Mutating a minibinder against plant hydroxymethylbilane synthase

The target, hydroxymethylbilane synthase from Pentapetalae (possibly a single domain of it): MNYGKLPSFINHEETRLAIACERAFLEKLNGSCRTPIAGYACKDKDGNCMFKGLVASPDGTRVLETSRKGSYDFEDMVSMGRDAGEKLLSRAGPGFFDS

The starting binder, 73 residues long: NKEREELKKFLKEEMKYLIKMLKFVKKLIKKIAKSGPEGSPPAIPKFMEMFDLTFLRLKRAIKALKIVIKEAQ

Co-folded model of the target and the binder:
């Protein structure tokens, strides 16, 4: 009985999904912005996805953050990142990204 | 093996983006950290922690993937 691609396969797929979630977040905030943007998606102890996103104003004096929880699968995680990015973009408002 | 090469490219692009963000945050730290222990806004440690976690994950994944690709030839 083979176990398939247990150690290597699981690590790469879990990582791929986490990065897809984080990239969806960055794309909503326009990754060409000249200000720090960070997202981190991970699997919690129950096997669910936890995501946290941060964006700072160009001078670093203001920070917006949000978090999400959901299922650890591609569609939920991409939607989660997208929703988090849109939320922070909405809250930033005019002038947040001006230097 | 085509799928593995595509995944490797995907991870490398994310690494390049992460390195760019880390350099940007380091510039901000230098700009505002000269006021002593109270110079940094509370958000900077949060950014550094998240970048460290993501960077470590990507580095490990790329290394493991290089091994799998090499062994598949």

The site had a helical side, including target His12, Ile19, Glu22 and Arg23, and a sheet side, including target Ala38, Gly39, Tyr40, Leu54 and Val63, bordered by loops carrying Pro36 and Pro58 to Thr61. The binder lay across it with two helices. All structures and binding effects described here were inferred by computation, and none was observed experimentally.

Every mutation was made in the binder. Each mutant was built from and compared with the baseline, the best design up to that point.

Mutant 1. With p.Met21Gln in helix 1, predicted binding was about the same. The methionine had rested against target Pro36, whereas the glutamine amide hydrogen-bonded to the backbone of target Ile37. A nonpolar contact seems to have been traded for a polar one of similar worth. The starting design remained the baseline.

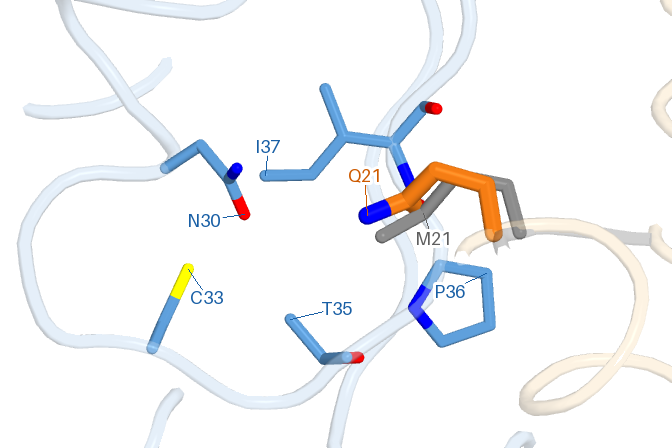
The p.Met21Gln mutation near target Pro36 and Ile37, with the old side chain in gray, the new one in orange and target residues in blue. Here and below, any dashes link polar atoms that lie close in one sampled model; some don't hold up in repeat predictions, and the text doesn't count them.

Mutant 2. Combining p.Lys46Glu, p.Phe47Thr and p.Leu65Met in helix 2 made predicted binding far weaker, with no reliable placement of the binder. Lys46 had formed a salt bridge with target Glu65, Phe47 had covered target Pro36 to Ala38 and Leu54 to Ala56, and Leu65 had touched target His12. Charge reversal and loss of the broad ring were both plausible causes, but could not be separated.

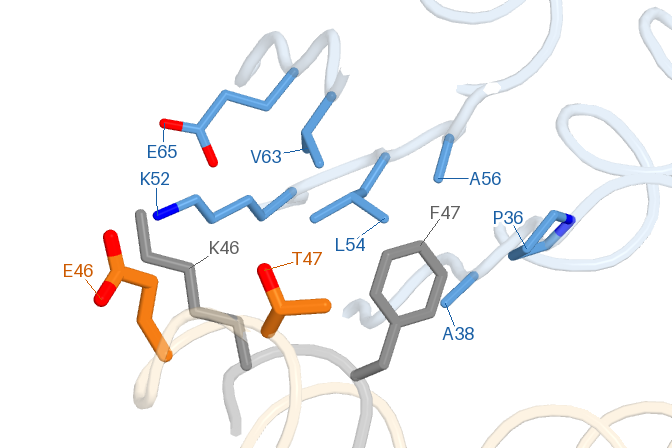
The p.Phe47Thr and p.Lys46Glu mutations, with target Pro36, Ala38, Lys52, Leu54 and Glu65.

Mutant 3. The pair p.Glu14Leu (helix 1) and p.Leu53Phe (helix 2) came out far behind in the prediction. Glu14 had lain against target Ile19 and paired with target Arg23, while Leu53 had leaned on target Tyr40. Leucine cannot form a salt bridge, and phenylalanine needs more room, but without a dependable model neither explanation could be checked.

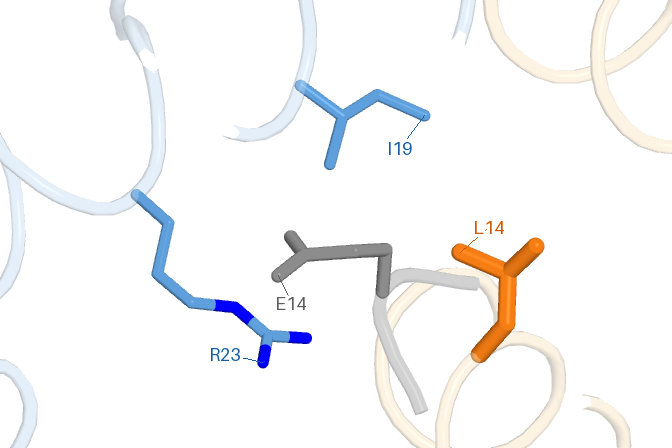
The p.Glu14Leu mutation overlaid on the baseline pose, beside target Ile19 and Arg23.

Mutant 4. Predicted binding was weaker with p.Tyr17Phe in helix 1 and p.Leu65Glu in helix 2. Lacking the hydroxyl, residue 17 kept target Leu26 but no longer reached target Gly31. The glutamate only grazed target His12, where leucine had packed, and binder Leu28 lost target Pro36. These scattered losses may have added up, and the baseline stood.

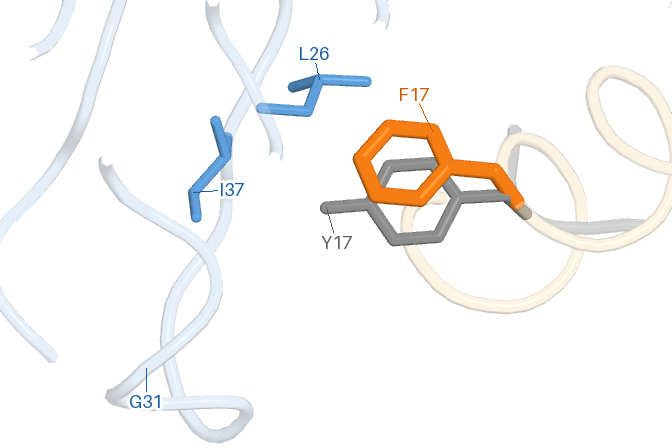
The p.Tyr17Phe mutation, with target Leu26, Gly31 and Ile37.

Mutant 5. Together, p.Phe10Leu (helix 1) and p.Phe47Met (helix 2) left the prediction essentially level. Residue 10 moved from target Ile19 to Arg23, which also gained a salt bridge with binder Glu13. Met47 retained target Pro36, Ile37, Ala38 and Leu54, giving up Val55 and Ala56. A large, flexible, nonpolar side chain could apparently do much of the ring's job. Neither mutation was kept.

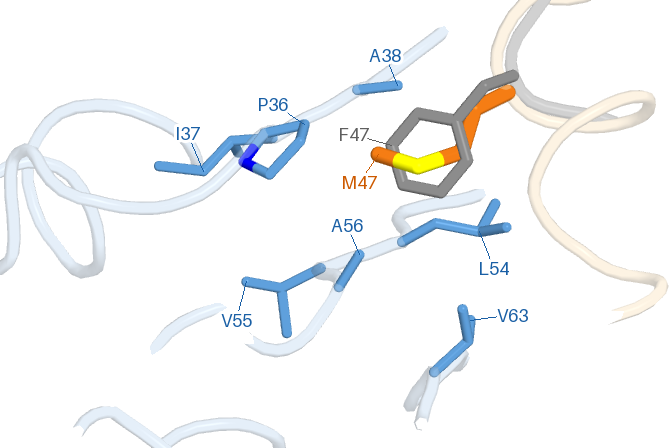
The p.Phe47Met mutation over target Pro36 to Ala38 and Leu54 to Ala56.

Mutant 6. The helix 2 pair p.Thr54Asn and p.Leu56Met came out ahead in the prediction. Thr54 had only brushed target Glu22, Gly39 and Tyr40, but asparagine hydrogen-bonded to the backbone of target Gly39. Glycine leaves its backbone accessible, which suits a short amide. Residue 56 had no consistent target contact in either form, and binder Leu58 loosened from target Ile19. The hydrogen bond was the likelier explanation, although it was not tested alone. This mutant became the baseline.

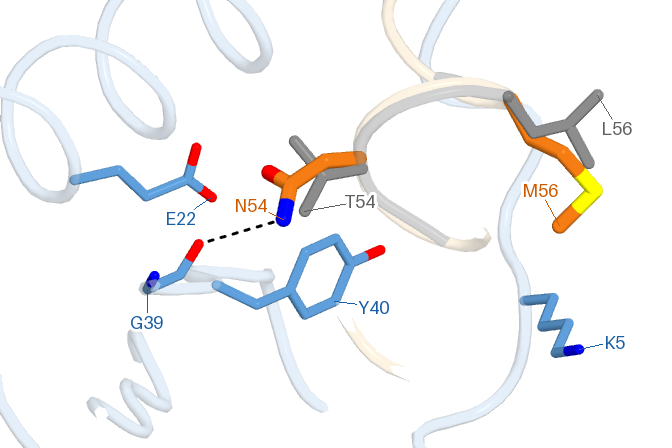
The p.Thr54Asn and p.Leu56Met mutations, with target Glu22, Gly39 and Tyr40.

Mutant 7. Introducing p.Leu28Thr in helix 1 and p.Met50Glu in helix 2 gave much weaker predicted binding, and the binder's position became uncertain. Leu28 had contacted target Pro36, Asp59 and Gly60. Met50 had stretched across target Ala38, Gly39, Tyr40, Lys52 and Leu54. Burying a carboxylate there would probably be costly even with a lysine nearby, though the smaller, polar threonine may have contributed.

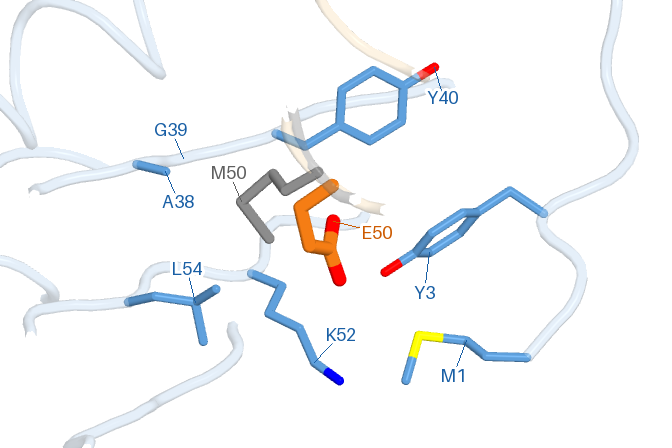
The p.Met50Glu mutation overlaid on the baseline pose, with target Ala38 to Tyr40, Lys52 and Leu54.

Mutant 8. The prediction hardly moved with p.Leu28Ile in helix 1 plus p.Ala43Leu and p.Lys46Tyr in helix 2. The binder shifted, leaving Ile28 only lightly against target Asp59 and Gly60, and residue 43 on target Thr61 instead of Val63. Tyr46 packed against target Val63 in place of the salt bridge to target Glu65. That bridge thus appeared replaceable, perhaps because binder Glu49 formed another with target Lys52. The baseline was unchanged.

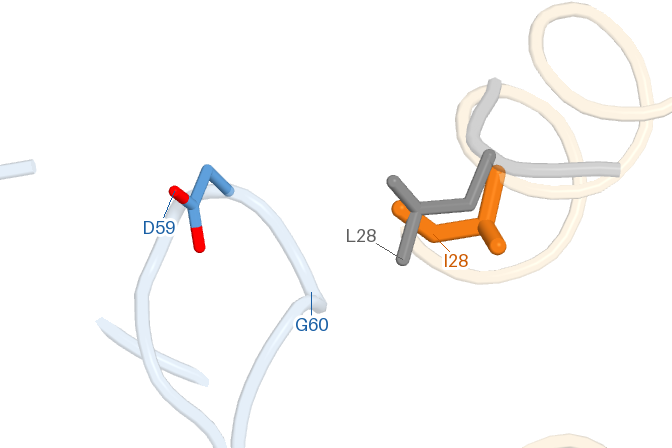
The p.Leu28Ile mutation near target Asp59 and Gly60, with the old binder overlaid on the new pose.

Mutant 9. A mutant carrying p.Glu14Pro and p.Lys31Ile in helix 1 and p.Leu65Lys in helix 2 fell far behind in the prediction, yielding no trustworthy complex. The mutations removed side chains that had paired with target Arg23, skimmed target Pro58 and packed against target His12, respectively. Proline was a natural suspect, because it lacks the backbone NH needed within a helix, but it was not isolated.

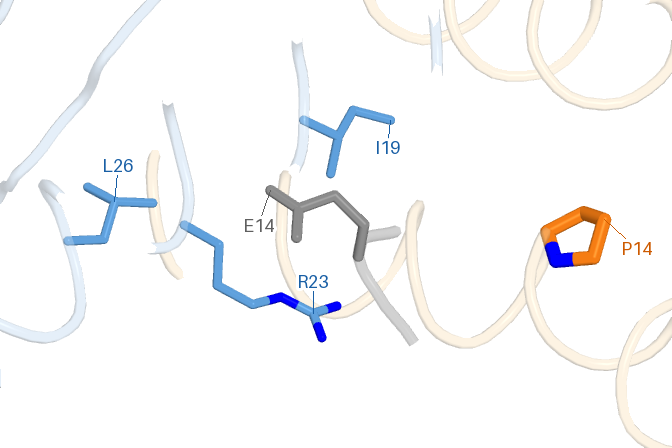
The p.Glu14Pro mutation overlaid on the baseline pose, with target Ile19, Arg23 and Leu26.

Mutant 10. Predicted binding stayed about even with p.Glu14Gln (helix 1) and p.Phe51Val (helix 2). Glutamine gave up the salt bridge to target Arg23 but also removed a negative charge near target Glu22. Valine no longer reached target Ala38. As the binder shifted, its Glu13 took over the bridge and its Met21 covered target Ala38, which may have compensated. The mutations were not retained.

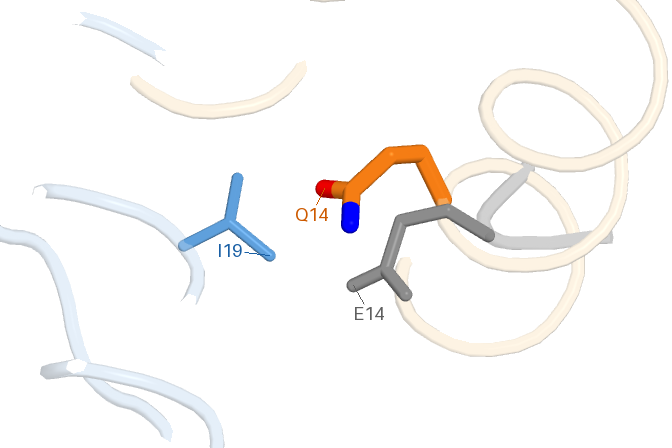
The p.Glu14Gln mutation near target Ile19, with the old binder overlaid on the new pose.

Mutant 11. Making p.Phe10Tyr in helix 1 and p.Leu53Met in helix 2 brought no real predicted change, so the baseline stayed. The ring at position 10 kept target Ile19 and exchanged target Arg23 for Arg16. Methionine lay against target Tyr40 as leucine had. Both swaps preserved approximate size and packing ability, which probably explained the tolerance.

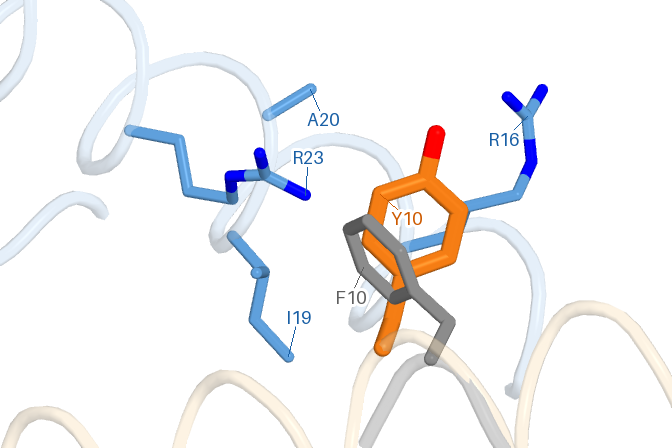
The p.Phe10Tyr mutation among target Arg16, Ile19, Ala20 and Arg23.

Mutant 12. On its own, p.Lys31Arg in helix 1 was neutral in the prediction and was not kept. Lysine had skimmed target Pro58, and arginine skimmed both that residue and target Asp59 without forming a salt bridge. Binder Leu58 regained target Ile19, to no evident benefit.

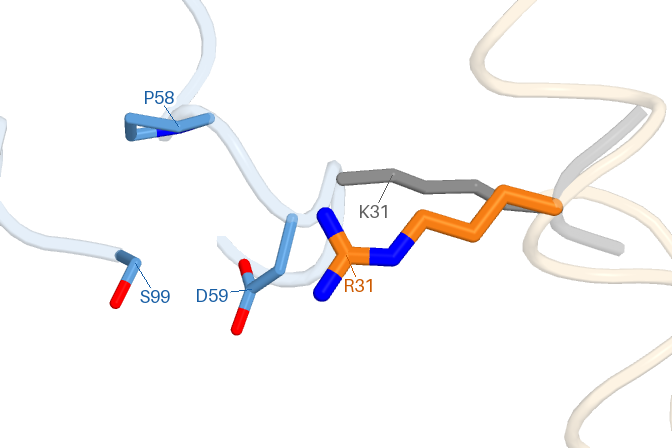
The p.Lys31Arg mutation beside target Pro58 and Asp59.

Mutant 13. With p.Arg57Leu and p.Leu65Thr in helix 2, the design came out roughly level in the prediction. Arg57 had packed against target Thr15 and Tyr40, paired with target Glu22 and hydrogen-bonded to the backbone of target Ala41. Leucine instead found target Ala18 and Ile19. The binder shifted, bringing its Thr65, Glu6 and Leu7 onto target Phe9. New packing may have offset the lost polar network. The baseline did not change.

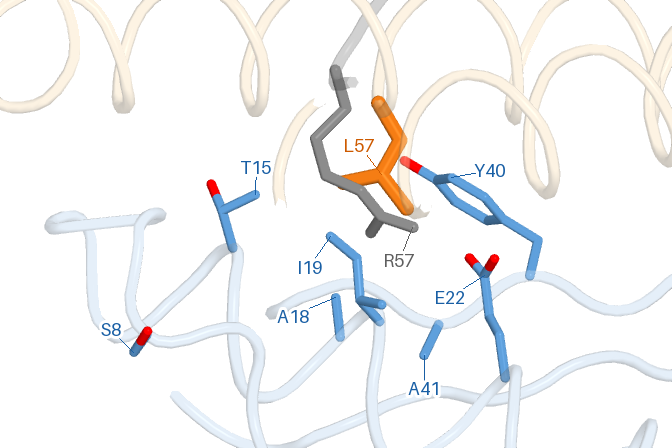
The p.Arg57Leu mutation, with target Thr15, Ala18, Ile19, Glu22, Tyr40 and Ala41.

Mutant 14. The single mutation p.Leu58Met in helix 2 weakened predicted binding and was dropped. Leucine had made marginal contact with target Ile19, and methionine made no lasting target contact. Elsewhere, binder Glu14 lost its bridge to target Arg23, while binder Ala43 gained a backbone hydrogen bond to target Gly60. These mixed changes did not clearly explain the decline.

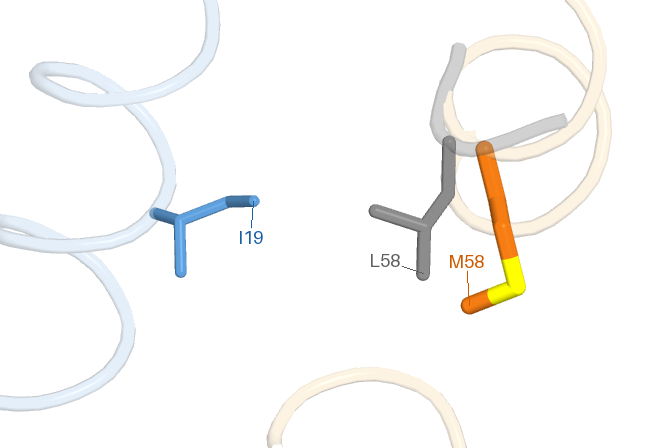
The p.Leu58Met mutation near target Ile19.

Mutant 15. Predicted binding was far weaker for p.Glu14Arg in helix 1 with p.Ala43Arg and p.Phe47Ala in helix 2, and no convincing pose emerged. One arginine replaced the acidic partner of target Arg23, and the other put bulk where alanine had met target Val63. Ala47 removed the ring covering the patch around target Ala38 and Leu54. As in mutant 2, shrinking residue 47 accompanied a large loss, again alongside other mutations.

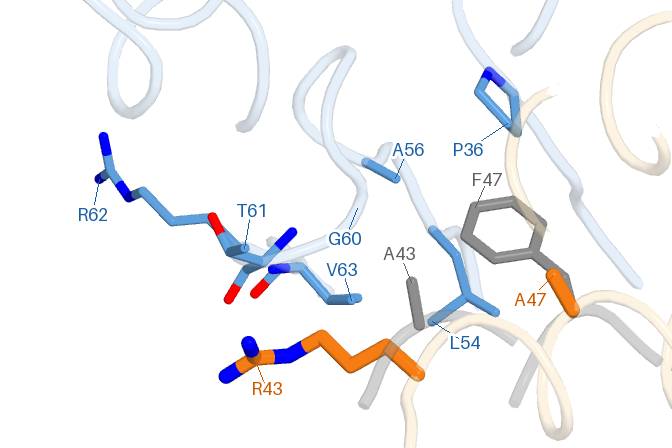
The p.Phe47Ala and p.Ala43Arg mutations overlaid on the baseline pose, with target Pro36, Leu54, Ala56 and Val63.

Mutant 16. With only p.Leu11Val in helix 1, predicted binding was stronger. Leucine had grazed target Thr15 and Ile19, while valine had no persistent target contact. The binder shifted, its Phe24 reaching target Pro58, its Lys46 reaching target Val63 and its Ala43 bonding backbone to backbone with target Gly60. The smaller side chain may have allowed a better overall fit. However, the Gly60 bond and loss of the bridge to target Arg23 occurred both here and in mutant 14, so neither alone explained the outcome. This became the new baseline.

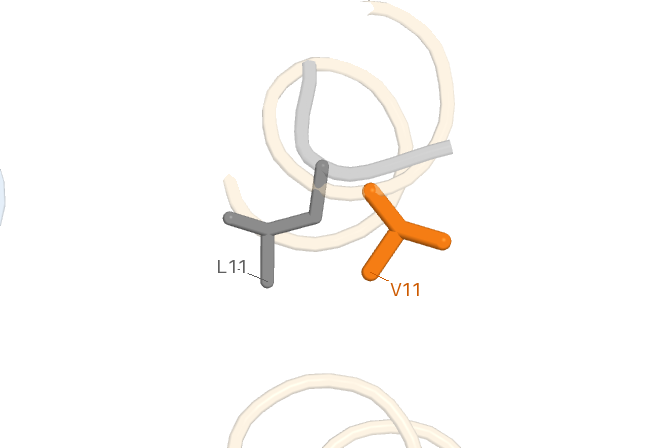
The p.Leu11Val mutation, with the old binder overlaid on the new pose and no target residue near enough to draw.

Mutant 17. Three helix 1 mutations, p.Glu14Lys, p.Phe24Leu and p.Lys31Arg, put the design far behind in the prediction, without a credible pose. Phe24 had covered target Pro36, Pro58 and Gly60, and aromatic rings pack well against proline. Glu14 no longer held a regular target contact, but lysine reversed its charge. Because p.Lys31Arg had been harmless on an earlier baseline, the other two were the likelier causes.

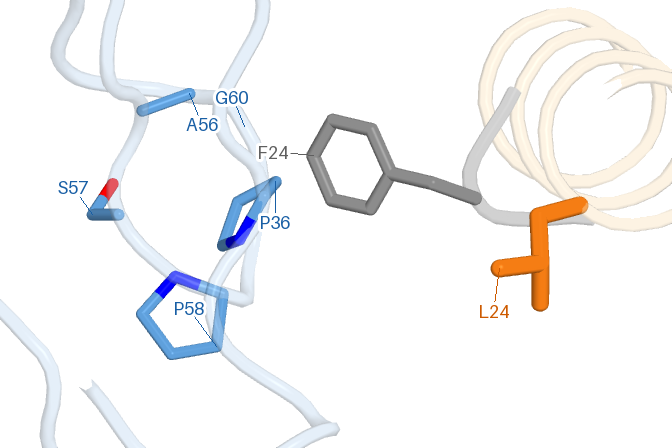
The p.Phe24Leu mutation overlaid on the baseline pose, with target Pro36, Pro58 and Gly60.

Mutant 18. Shortening a helix 1 acid with p.Glu13Asp made little predicted difference. A faint contact with target Arg23 disappeared, while binder Ile67 and Glu71 picked up target Ser8. Position 13 seemed peripheral in this pose, and the baseline was retained.

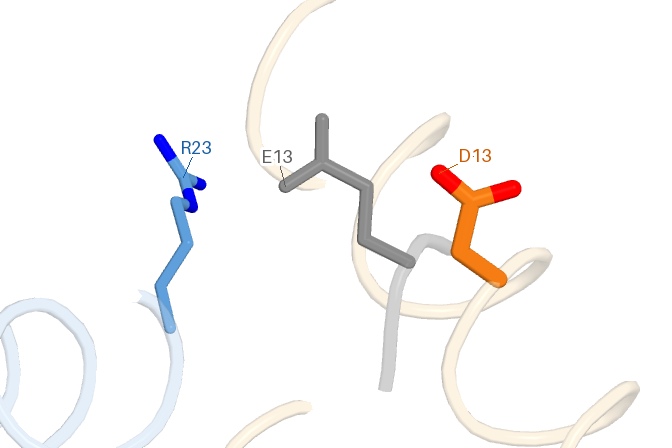
The p.Glu13Asp mutation near target Arg23.

Mutant 19. The combination of p.Glu14Asp and p.Met21Gln in helix 1 with p.Ile67Arg in helix 2 came out ahead in the prediction. None of the old side chains had consistently touched the target in the baseline. After a shift in pose, Asp14 hydrogen-bonded to target His12 and packed against target Thr15, Gln21 brushed target Glu22 and Gly39, and Arg67 lay against target Phe9. Binder Phe24 left both target prolines. Carboxylates suit histidine, and arginine can pack along an aromatic ring, so both contacts may have helped. Although p.Met21Gln had earlier been neutral, no mutation was isolated here. All three were carried forward.

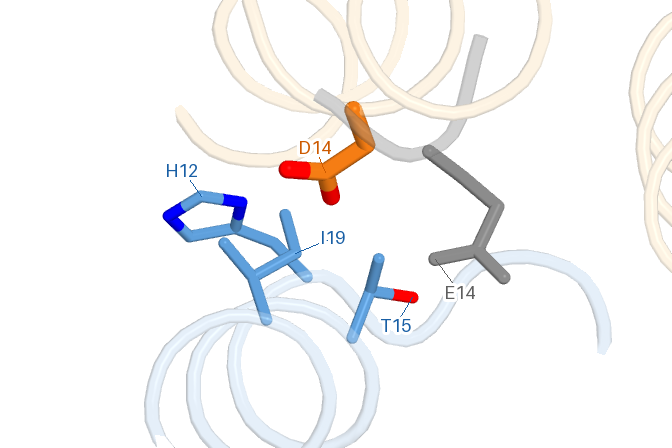
The p.Glu14Asp mutation with target His12, Thr15 and Ile19, the old binder overlaid on the new pose.

Mutant 19 was the best design overall, far ahead of the start in the prediction and with a confidently modelled interface. It carried p.Leu11Val, p.Glu14Asp, p.Met21Gln, p.Thr54Asn, p.Leu56Met and p.Ile67Arg.

Its sequence: NKEREELKKFVKEDMKYLIKQLKFVKKLIKKIAKSGPEGSPPAIPKFMEMFDLNFMRLKRAIKALKRVIKEAQ

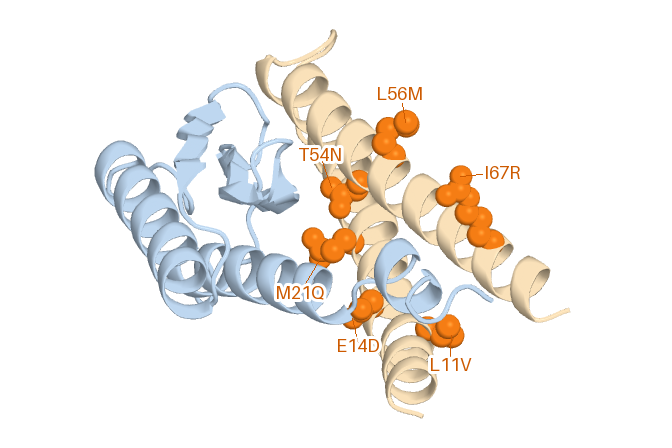
The final complex, with the target in pale blue, the binder in pale orange and side chains differing from the start as orange spheres.

For this target, the predictions favored large nonpolar side chains at binder positions 47 (phenylalanine or methionine) and 50 (methionine), covering the sheet around target Ala38 and Leu54. Beside them, leucine or methionine at 53 suited target Tyr40. Binder Lys46 and Arg57 paired with target Glu65 and Glu22, although each was replaceable when other contacts formed. On the helical side, the favored design placed a short acid at 14 against target His12, Tyr17 against target Ile19 and Glu22, and Arg67 and Val68 against target Phe9. Valine was preferred to leucine at 11. Asparagine at 54 accompanied a gain, but its bond to target Gly39 was not among the final contacts.

The predictions disfavored methionine at 58. They also argued against small residues at 47, an acid at 46 or 50, and proline, leucine or a positive charge at 14, though those warnings all came from mutants with several mutations.